# Nanobody edits against the molybdopterin synthase sulfur carrier subunit

The target was the molybdopterin synthase sulfur carrier subunit from Acetobacter.

Target sequence: MSADVTVLYFAALRERMGRSRDILTLSENTRTVGALLMERRKVDPTLDAALSGPGTLRVAVNRQLSDLSAPVQAGDEVAVFPPMTGG

Starting nanobody, numbered sequentially along the chain: EVQLVESGGGLVQPGGSLRLSCAASGFSLSDNIVIGWVRRAPGKGEELVAYIFTGSGSTDYADSVKGRFTISADISKNTAYLQMNSLRVEDTAVYYCAKGPDADDDVEEHWGQGTLVTVSS

Folding the sequences together gives this model.
Amino acid sequence: MSADVTVLYFAALRERMGRSRDILTLSENTRTVGALLMERRKVDPTLDAALSGPGTLRVAVNRQLSDLSAPVQAGDEVAVFPPMTGG
Amino acid sequence: EVQLVESGGGLVQPGGSLRLSCAASGFSLSDNIVIGWVRRAPGKGEELVAYIFTGSGSTDYADSVKGRFTISADISKNTAYLQMNSLRVEDTAVYYCAKGPDADDDVEEHWGQGTLVTVSS
């Protein structure tokens, strides 16, 4: 049975997405924030475009700043921030 | 209703300092929410320059401002701050305070009306 994670988009990322959140389904192969987002990017060109480009993505899991290697589990809140590393 | 009111902008010479304030109402900073400072310069898109999770105190900064800007929050005053030091002409922008979405409460972003910062040689 799949479990869900709420993904929230902030600032310029929300504007690029045209929406403030998504509900993404966990699978056996999506145990980290990075893996979860990578799987969704394969089928969501808006997300893929929004997360492309220079800079490192920053994420927060349950309001704790982390990175794409952070584990995720059912019911987690994942905030995704626009890249903040300038060129 | 959620409101954010920015203040502290103005005209400053390069190398100068300003402290921006973001007074929040309709919600409490004690709830560990994200407050960010976003700037928009003429002819440019928006840039998230700093944010803070108000309960834990976790912060992050854009590389363009790291080491020069400091974001903070005073929960007793329900106010967030952006201390801007060593200002440069390229920091000229309208600065907005924004409350980010969360899964438990308001999933929409809320923005203030902005405060203008002009760094003039």
């Amino acid at each position: 049975m799949s479990a869900d994670v709420t993904v929230l988009y902030f600032a310029a990322l929300r504007e690029r997405m045209g929406r403030s959140r998504d509900i993404l389904t966990l699978s056996e192969n999506t145990r980290t924030v990075g893996a979860l987002l990578m799987e969704r990017r394969k089928v969501d060109p808006t997300l893929d475009a929004a997360l492309s480009g220079p800079g490192t993505l920053r994420v927060a899991v349950n309001r704790q700043l982390s990175d794409l290697s952070a584990p995720v589990q059912a019911g987690d809140e994942v905030a995704v921030f626009p890249p903040m590393t300038g060129g | 209703e959620v409101q954010l009111v920015e203040s502290g902008g103005g005209l400053v010479q390069p190398g100068g300092s300003l402290r921006l304030s973001c007074a929040a109402s309709g919600f409490s900073l004690s709830d560990n929410i994200v407050i960010g400072w976003v700037r928009r310069a003429p002819g440019k898109g928006e840039e998230l320059v700093a944010y803070i999770f108000t309960g834990s105190g976790s912060t992050d900064y854009a590389d363009s401002v790291k080491g020069r800007f400091t974001i903070s929050a005073d929960i007793s005053k329900n106010t967030a701050y952006l201390q801007m030091n060593s200002l440069r002409v390229e920091d000229t922008a309208v600065y907005y305070c924004a409350k980010g979405p969360d899964a438990d409460d308001d999933v929409e972003e809320h923005w203030g009306q902005g405060t203008l910062v002009t760094v003039s040689s």

All structures and binding effects described here were predicted by computation, and none was measured.

## The CDR2 contact with target Leu65 and Phe81

Trial 1 made the edit F53I in CDR2, which left the nanobody less likely to bind, by the model. Binder Phe53 had rested against target Ala60, Arg63, Leu65 and Phe81, whereas isoleucine reached only Arg63 and Leu65. A smaller, branched side chain apparently could not cover this patch as the ring did. The starting design remained the running best.

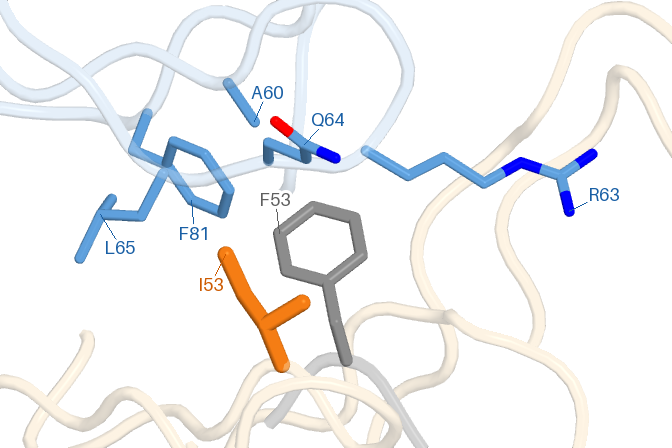
F53I, with the old side chain in gray, the new one in orange, and target Ala60, Arg63, Gln64, Leu65 and Phe81 in blue. Throughout, dashed lines are the polar contacts of just the one model drawn; the text goes by what most predictions agree on, which may be fewer bonds.

Trial 2 tried F53S, and predicted binding was again less likely. Serine hydrogen-bonded to the backbone of target Arg63 and still met Leu65, but it lost Ala60 and Phe81. The polar bond probably did not repay the loss of nonpolar surface, and Phe53 stayed.

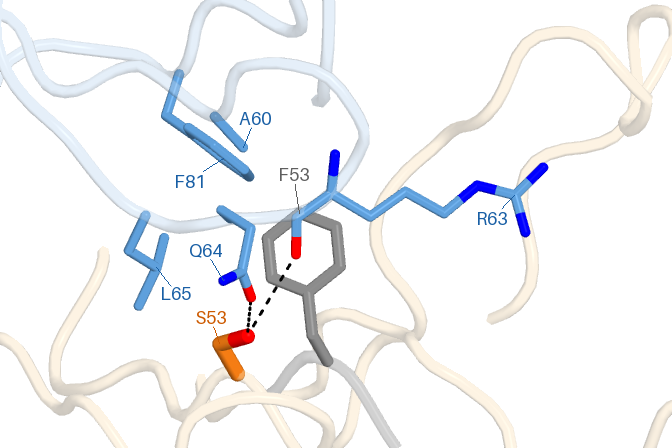
F53S beside target Ala60, Arg63, Leu65 and Phe81.

## Loop contacts with target Arg21 and Arg63

In trial 3, V107D in CDR3 left the modelled likelihood of binding about the same. Both residues made a backbone hydrogen bond to target Ser20, and aspartate replaced valine's packing against Arg21 with a salt bridge. Pairing charges means stripping water from them, which may explain the even trade. The edit was not kept.

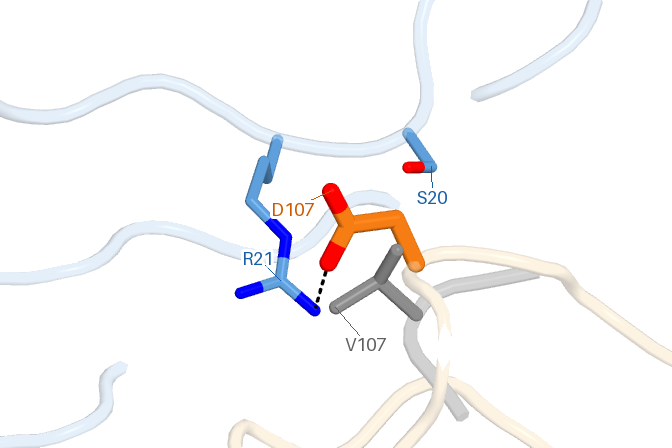
V107D with target Ser20 and Arg21.

Trial 4 paired D31Q and N32D in CDR1, giving a design about as likely to bind as the running best, by the model. Neither residue at position 31 held a steady contact. At position 32, a backbone hydrogen bond to target Arg63 gave way to packing against it, with no salt bridge despite the opposite charges. Neither edit was carried forward.

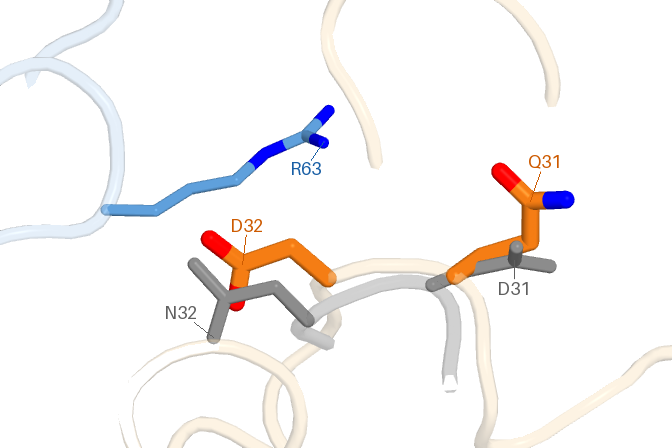
N32D and D31Q near target Arg63.

## In and around the nonpolar face

Trial 5 introduced T59A in CDR2, and the model judged the design more likely to bind. Threonine and alanine both only grazed target Leu65, while elsewhere binder Pro101 gained a contact with target Ser20. These contacts offered no clear explanation. The design with Ala59 became the running best.

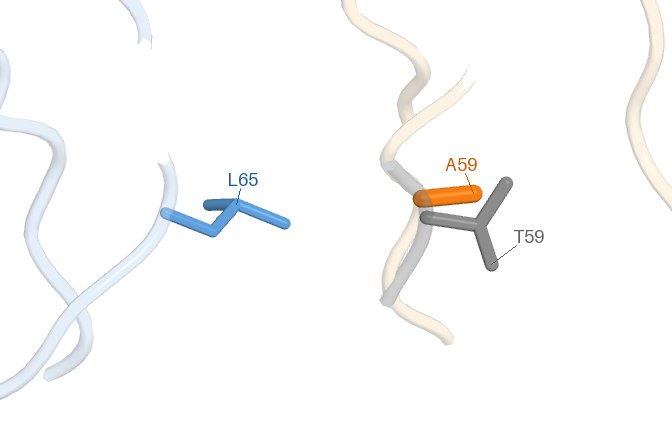
T59A next to target Leu65.

Trial 6 combined V34T in CDR1 with S58I and A59D in CDR2, and the predicted chance of binding fell. Thr34 met target Phe10 as well as Phe81, Ile58 lay against Leu65 as serine had, and Asp59 lost alanine's faint contact with Leu65. A hydroxyl against aromatic rings, or the added charge, may have been costly, but no edit was isolated. All three were dropped.

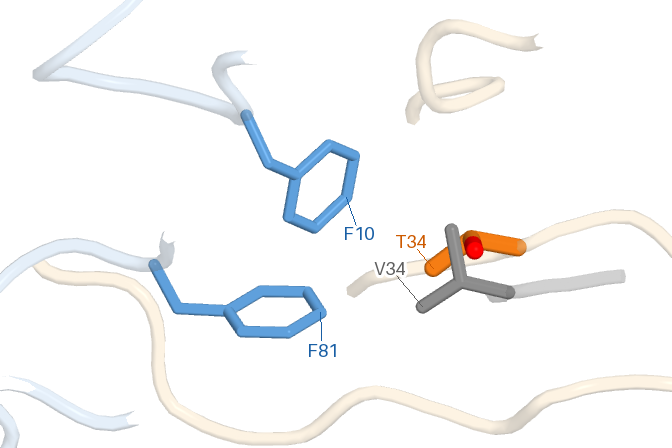
V34T with target Phe10 and Phe81.

With D31F in CDR1 and Y51W in CDR2, the design in trial 7 was less likely to bind, by the model. Phe31 lost the backbone hydrogen bond that Asp31 made to target Arg63 in the running best. Trp51 kept target Phe81 and Met84 but exchanged Leu65 for Arg58. Binder Phe53 and Ser58 also stopped packing against Leu65, although Ser58 gained a hydrogen bond to its backbone. The larger ring may have disturbed the seating of CDR2, and the pair was discarded.

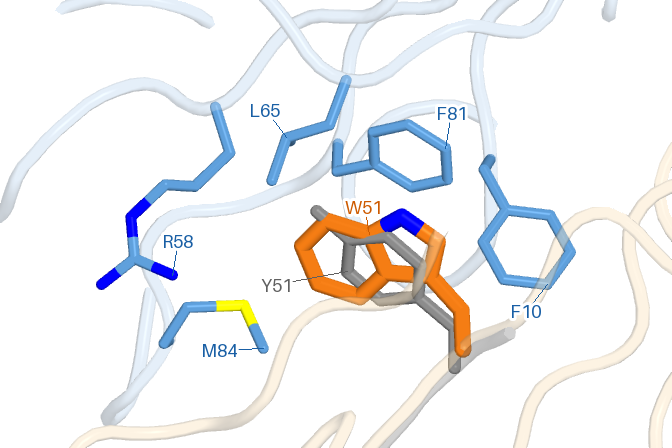
Y51W among target Phe10, Arg58, Leu65, Phe81 and Met84.

Trial 8 made N32F in CDR1 and G100M in CDR3, which lowered the modelled likelihood of binding. Gly100 had only brushed target Phe10, while methionine spread across Leu8, Phe10, Ala79 and Phe81. Phe32, however, lost the backbone hydrogen bond to target Arg63, whose salt bridge moved from binder Asp104 to Asp102. Either that disturbance or reduced loop flexibility could have outweighed the added packing. The running best was unchanged.

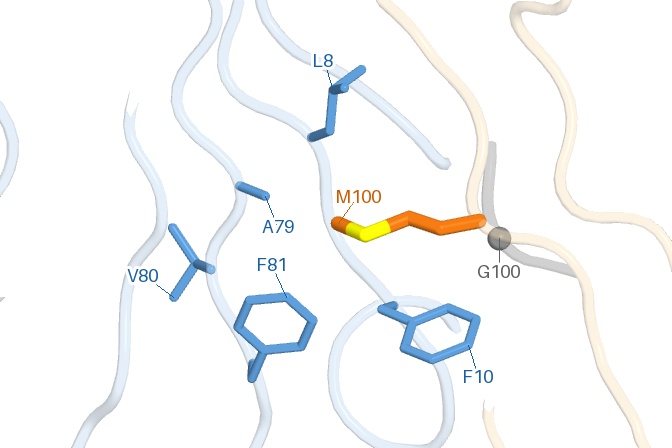
G100M with target Leu8, Phe10, Ala79, Val80 and Phe81.

## CDR1 and CDR3 along the target's strands

Trial 9 brought together V34L in CDR1 and A103K in CDR3, and binding became more likely in the prediction. Leu34 reached both target Phe10 and Phe81, where valine had met only Phe81. Lys103 kept alanine's contacts with Thr6 and Glu77 and added a backbone hydrogen bond to Arg21, though it formed no salt bridge with Glu77. Fuller cover of the aromatic pair and the extra bond were both plausible contributors. The two edits entered the running best.

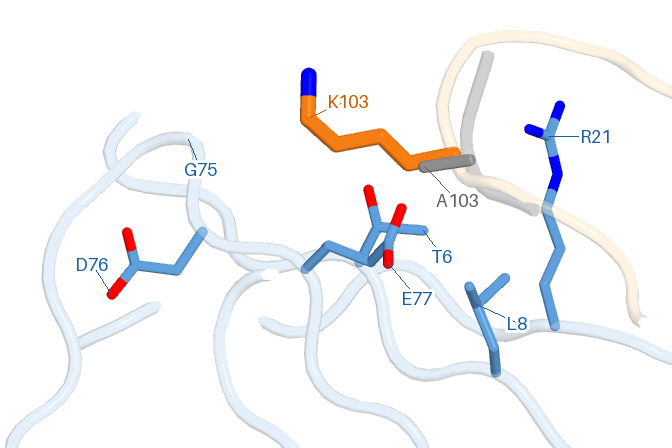
A103K with target Thr6, Leu8, Arg21 and Glu77.

Trial 10 placed A98V, D106W and E108T in CDR3, and the model rated the result less likely to bind. Val98 lay against target Phe10, as alanine had. Trp106 gained a backbone hydrogen bond to Ser20 and packing against Arg21, while Thr108 lost glutamate's hydrogen bond to Ser20. Crowding at position 98 or the removal of two acidic groups might have offset the new contacts. None of the edits was retained.

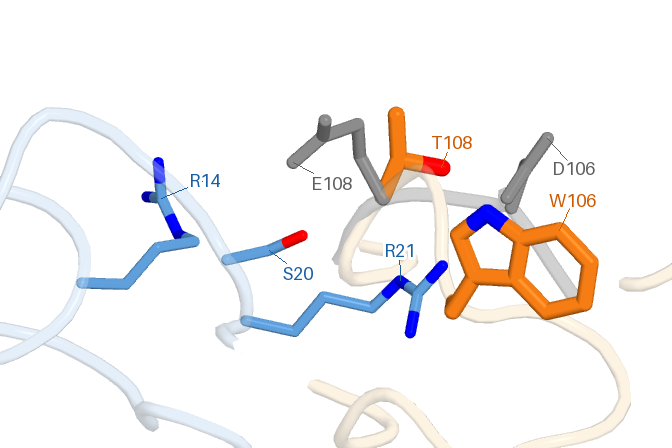
E108T and D106W near target Arg14, Ser20 and Arg21.

In trial 11, N32F and L34A in CDR1 and K103S in CDR3 made the nanobody far less likely to bind, by the model. The variant could not be placed reliably on the target, so its contacts were unknown. The replaced residues had engaged target Arg63, the Phe10 and Phe81 pair, and Thr6, Arg21 and Glu77, respectively. Shortening Leu34 plausibly weakened the nonpolar contact, but the other edits could have contributed. The variant was set aside.

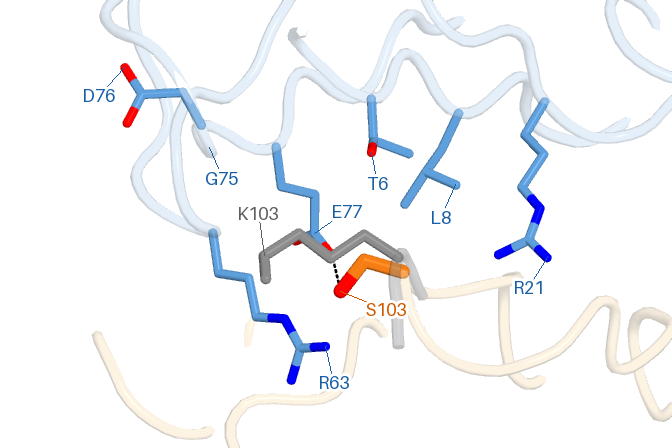
K103S with target Thr6, Leu8, Arg21, Arg63 and Glu77.

## The surroundings of target Arg63 and Met84

Trial 12 tested D31G in CDR1 with D105T in CDR3, and the predicted likelihood of binding hardly moved. Gly31 lost the backbone hydrogen bond to target Arg63, and position 105 had no stable contact before or after. Binder Asp102 and Asp104 gained salt bridges to Arg63, but Asp102 also came near the like charge of target Glu77. Gains and losses may have cancelled, and the edits were not adopted.

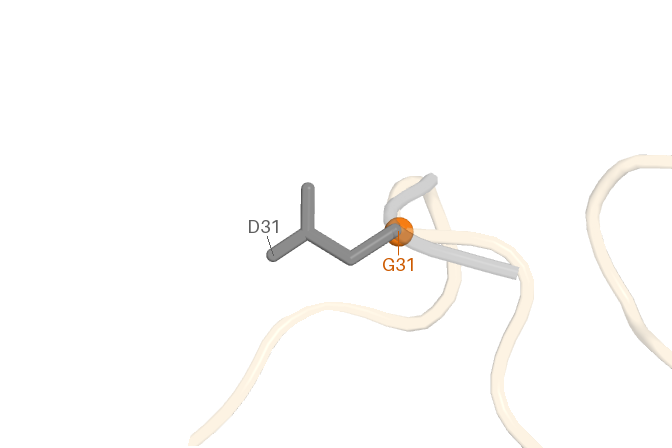
D31G, with no target residue close enough to be drawn.

Trial 13 made one edit in each CDR, D31Y, Y51I and D105Y, and produced a design more likely to bind, by the model. Ile51 kept target Phe81 and Met84 while giving up Leu65, and binder Leu48 gained Phe81 while losing Ala11. Tyr31 only skimmed target Arg63, which now formed salt bridges with binder Asp102 and Asp104, and Tyr105 held no lasting contact. The same bridges had appeared without a net benefit in trial 12, so repacking around Ile51 was a plausible, unproven cause. All three edits were carried forward.

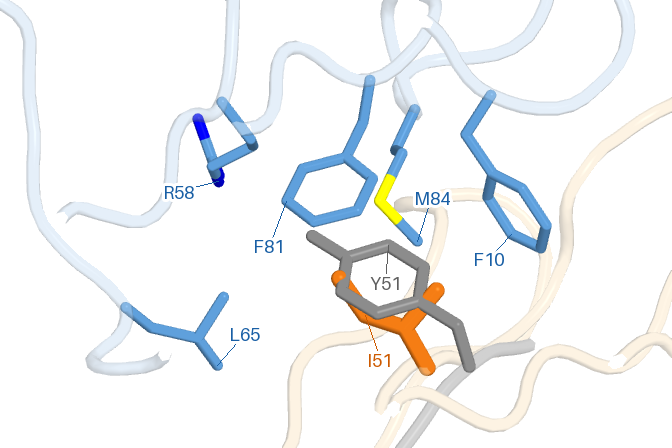
Y51I among target Phe10, Arg58, Leu65, Phe81 and Met84.

## CDR2 packing and the charged residues of CDR3

Trial 14 combined F53E and A59L in CDR2 with K103H in CDR3, and predicted binding became far less likely. No dependable arrangement of the complex emerged. In the running best, Phe53 had covered target Ala60, Arg63, Leu65 and Phe81, Ala59 had grazed Leu65, and Lys103 had held Thr6 and Glu77. A charge on the largely nonpolar patch beneath Phe53 was a reasonable suspect, given trials 1 and 2, though it was not tested alone. The edits were rejected.

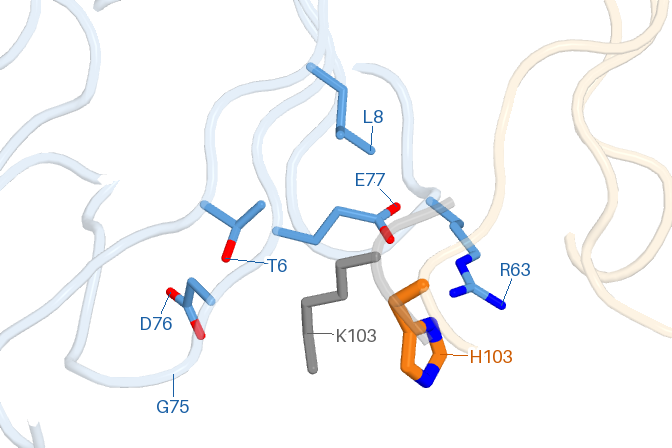
K103H laid onto the earlier design's pose, with target Thr6, Leu8, Arg63 and Glu77.

In trial 15, Y31D, I51T and D102F gave a nanobody that the model found far less likely to bind. Its position on the target was again too uncertain to assign contacts. Tyr31 had made little contact, but Ile51 had packed against target Phe81 and Met84, and Asp102 had formed a salt bridge with Arg63. Because earlier running bests had carried Asp31, the other two edits seemed the likelier causes. The running best stood.

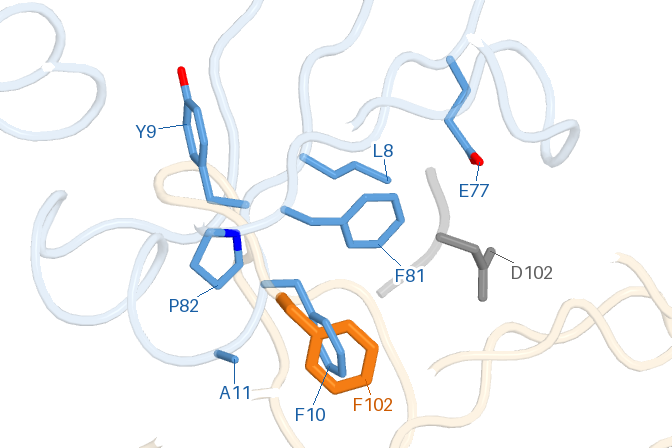
D102F laid onto the earlier design's pose, with target Leu8, Phe10, Glu77 and Phe81.

Trial 16 made E108D in CDR3, leaving the design about equally likely to bind, by the model. Glu108 had no steady partner in this running best, and aspartate only brushed target Ser20. Binder Asp104 also came near the like charge of target Glu77. The result suited a conservative edit at the margin of the interface, and Glu108 was kept.

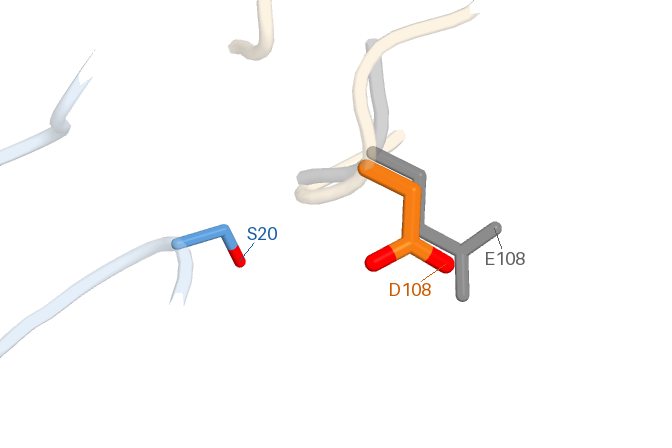
E108D near target Ser20.

## The whole interface

The overall best design came from trial 13 and carried D31Y, V34L, Y51I, T59A, A103K and D105Y. By the model, it was far more likely to bind than the starting nanobody, and its interface was predicted with moderate confidence.

Final sequence: EVQLVESGGGLVQPGGSLRLSCAASGFSLSYNILIGWVRRAPGKGEELVAIIFTGSGSADYADSVKGRFTISADISKNTAYLQMNSLRVEDTAVYYCAKGPDKDYDVEEHWGQGTLVTVSS

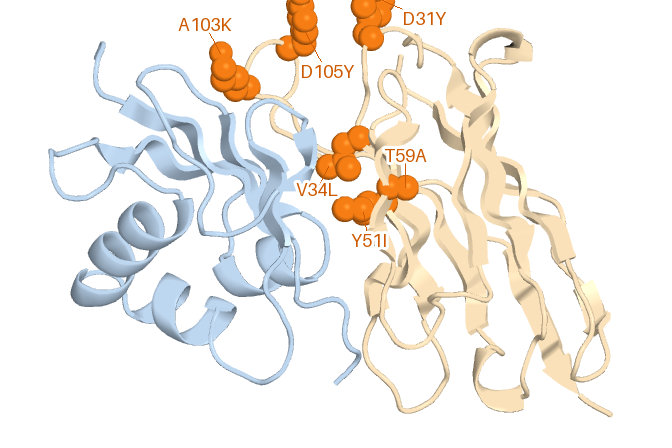
The whole final complex, with the target in pale blue, the binder in pale orange and the side chains that differ from the start as orange spheres.

The predictions favored a binder that covered target Phe10, Phe81 and Met84 with medium-sized aliphatic side chains, supplied by Leu34, Ile51 and framework Leu48. Beside them, they favored the aromatic ring of binder Phe53 over target Ala60, Arg63, Leu65 and Phe81. Single edits supported Phe53 and the small Ala59, whereas Leu34, Ile51 and Lys103 were supported only in combinations. Tyr31 and Tyr105 had no evident role in the contacts.

Around this nonpolar centre, the favored design set acidic residues against target arginines, with Asp60 at Arg58 and both Asp102 and Asp104 at Arg63, while binder Arg40 paired with target Glu15. CDR3 was further held by backbone hydrogen bonds from Lys103 to target Glu77 and from Val107 to target Ser20, and by Glu109 against target Phe10, Ala11 and Arg14.

The predictions disfavored replacing Phe53 with isoleucine or serine. They also disfavored combinations that put glutamate at binder position 53, alanine or threonine at 34, tryptophan or threonine at 51, or phenylalanine at 32 or 102. Extra contacts from bulky residues such as Met100 and Trp106 did not ensure a gain. Overall, the model preferred nonpolar side chains sized to the target's aromatic face, bordered by partners for its charged and polar groups.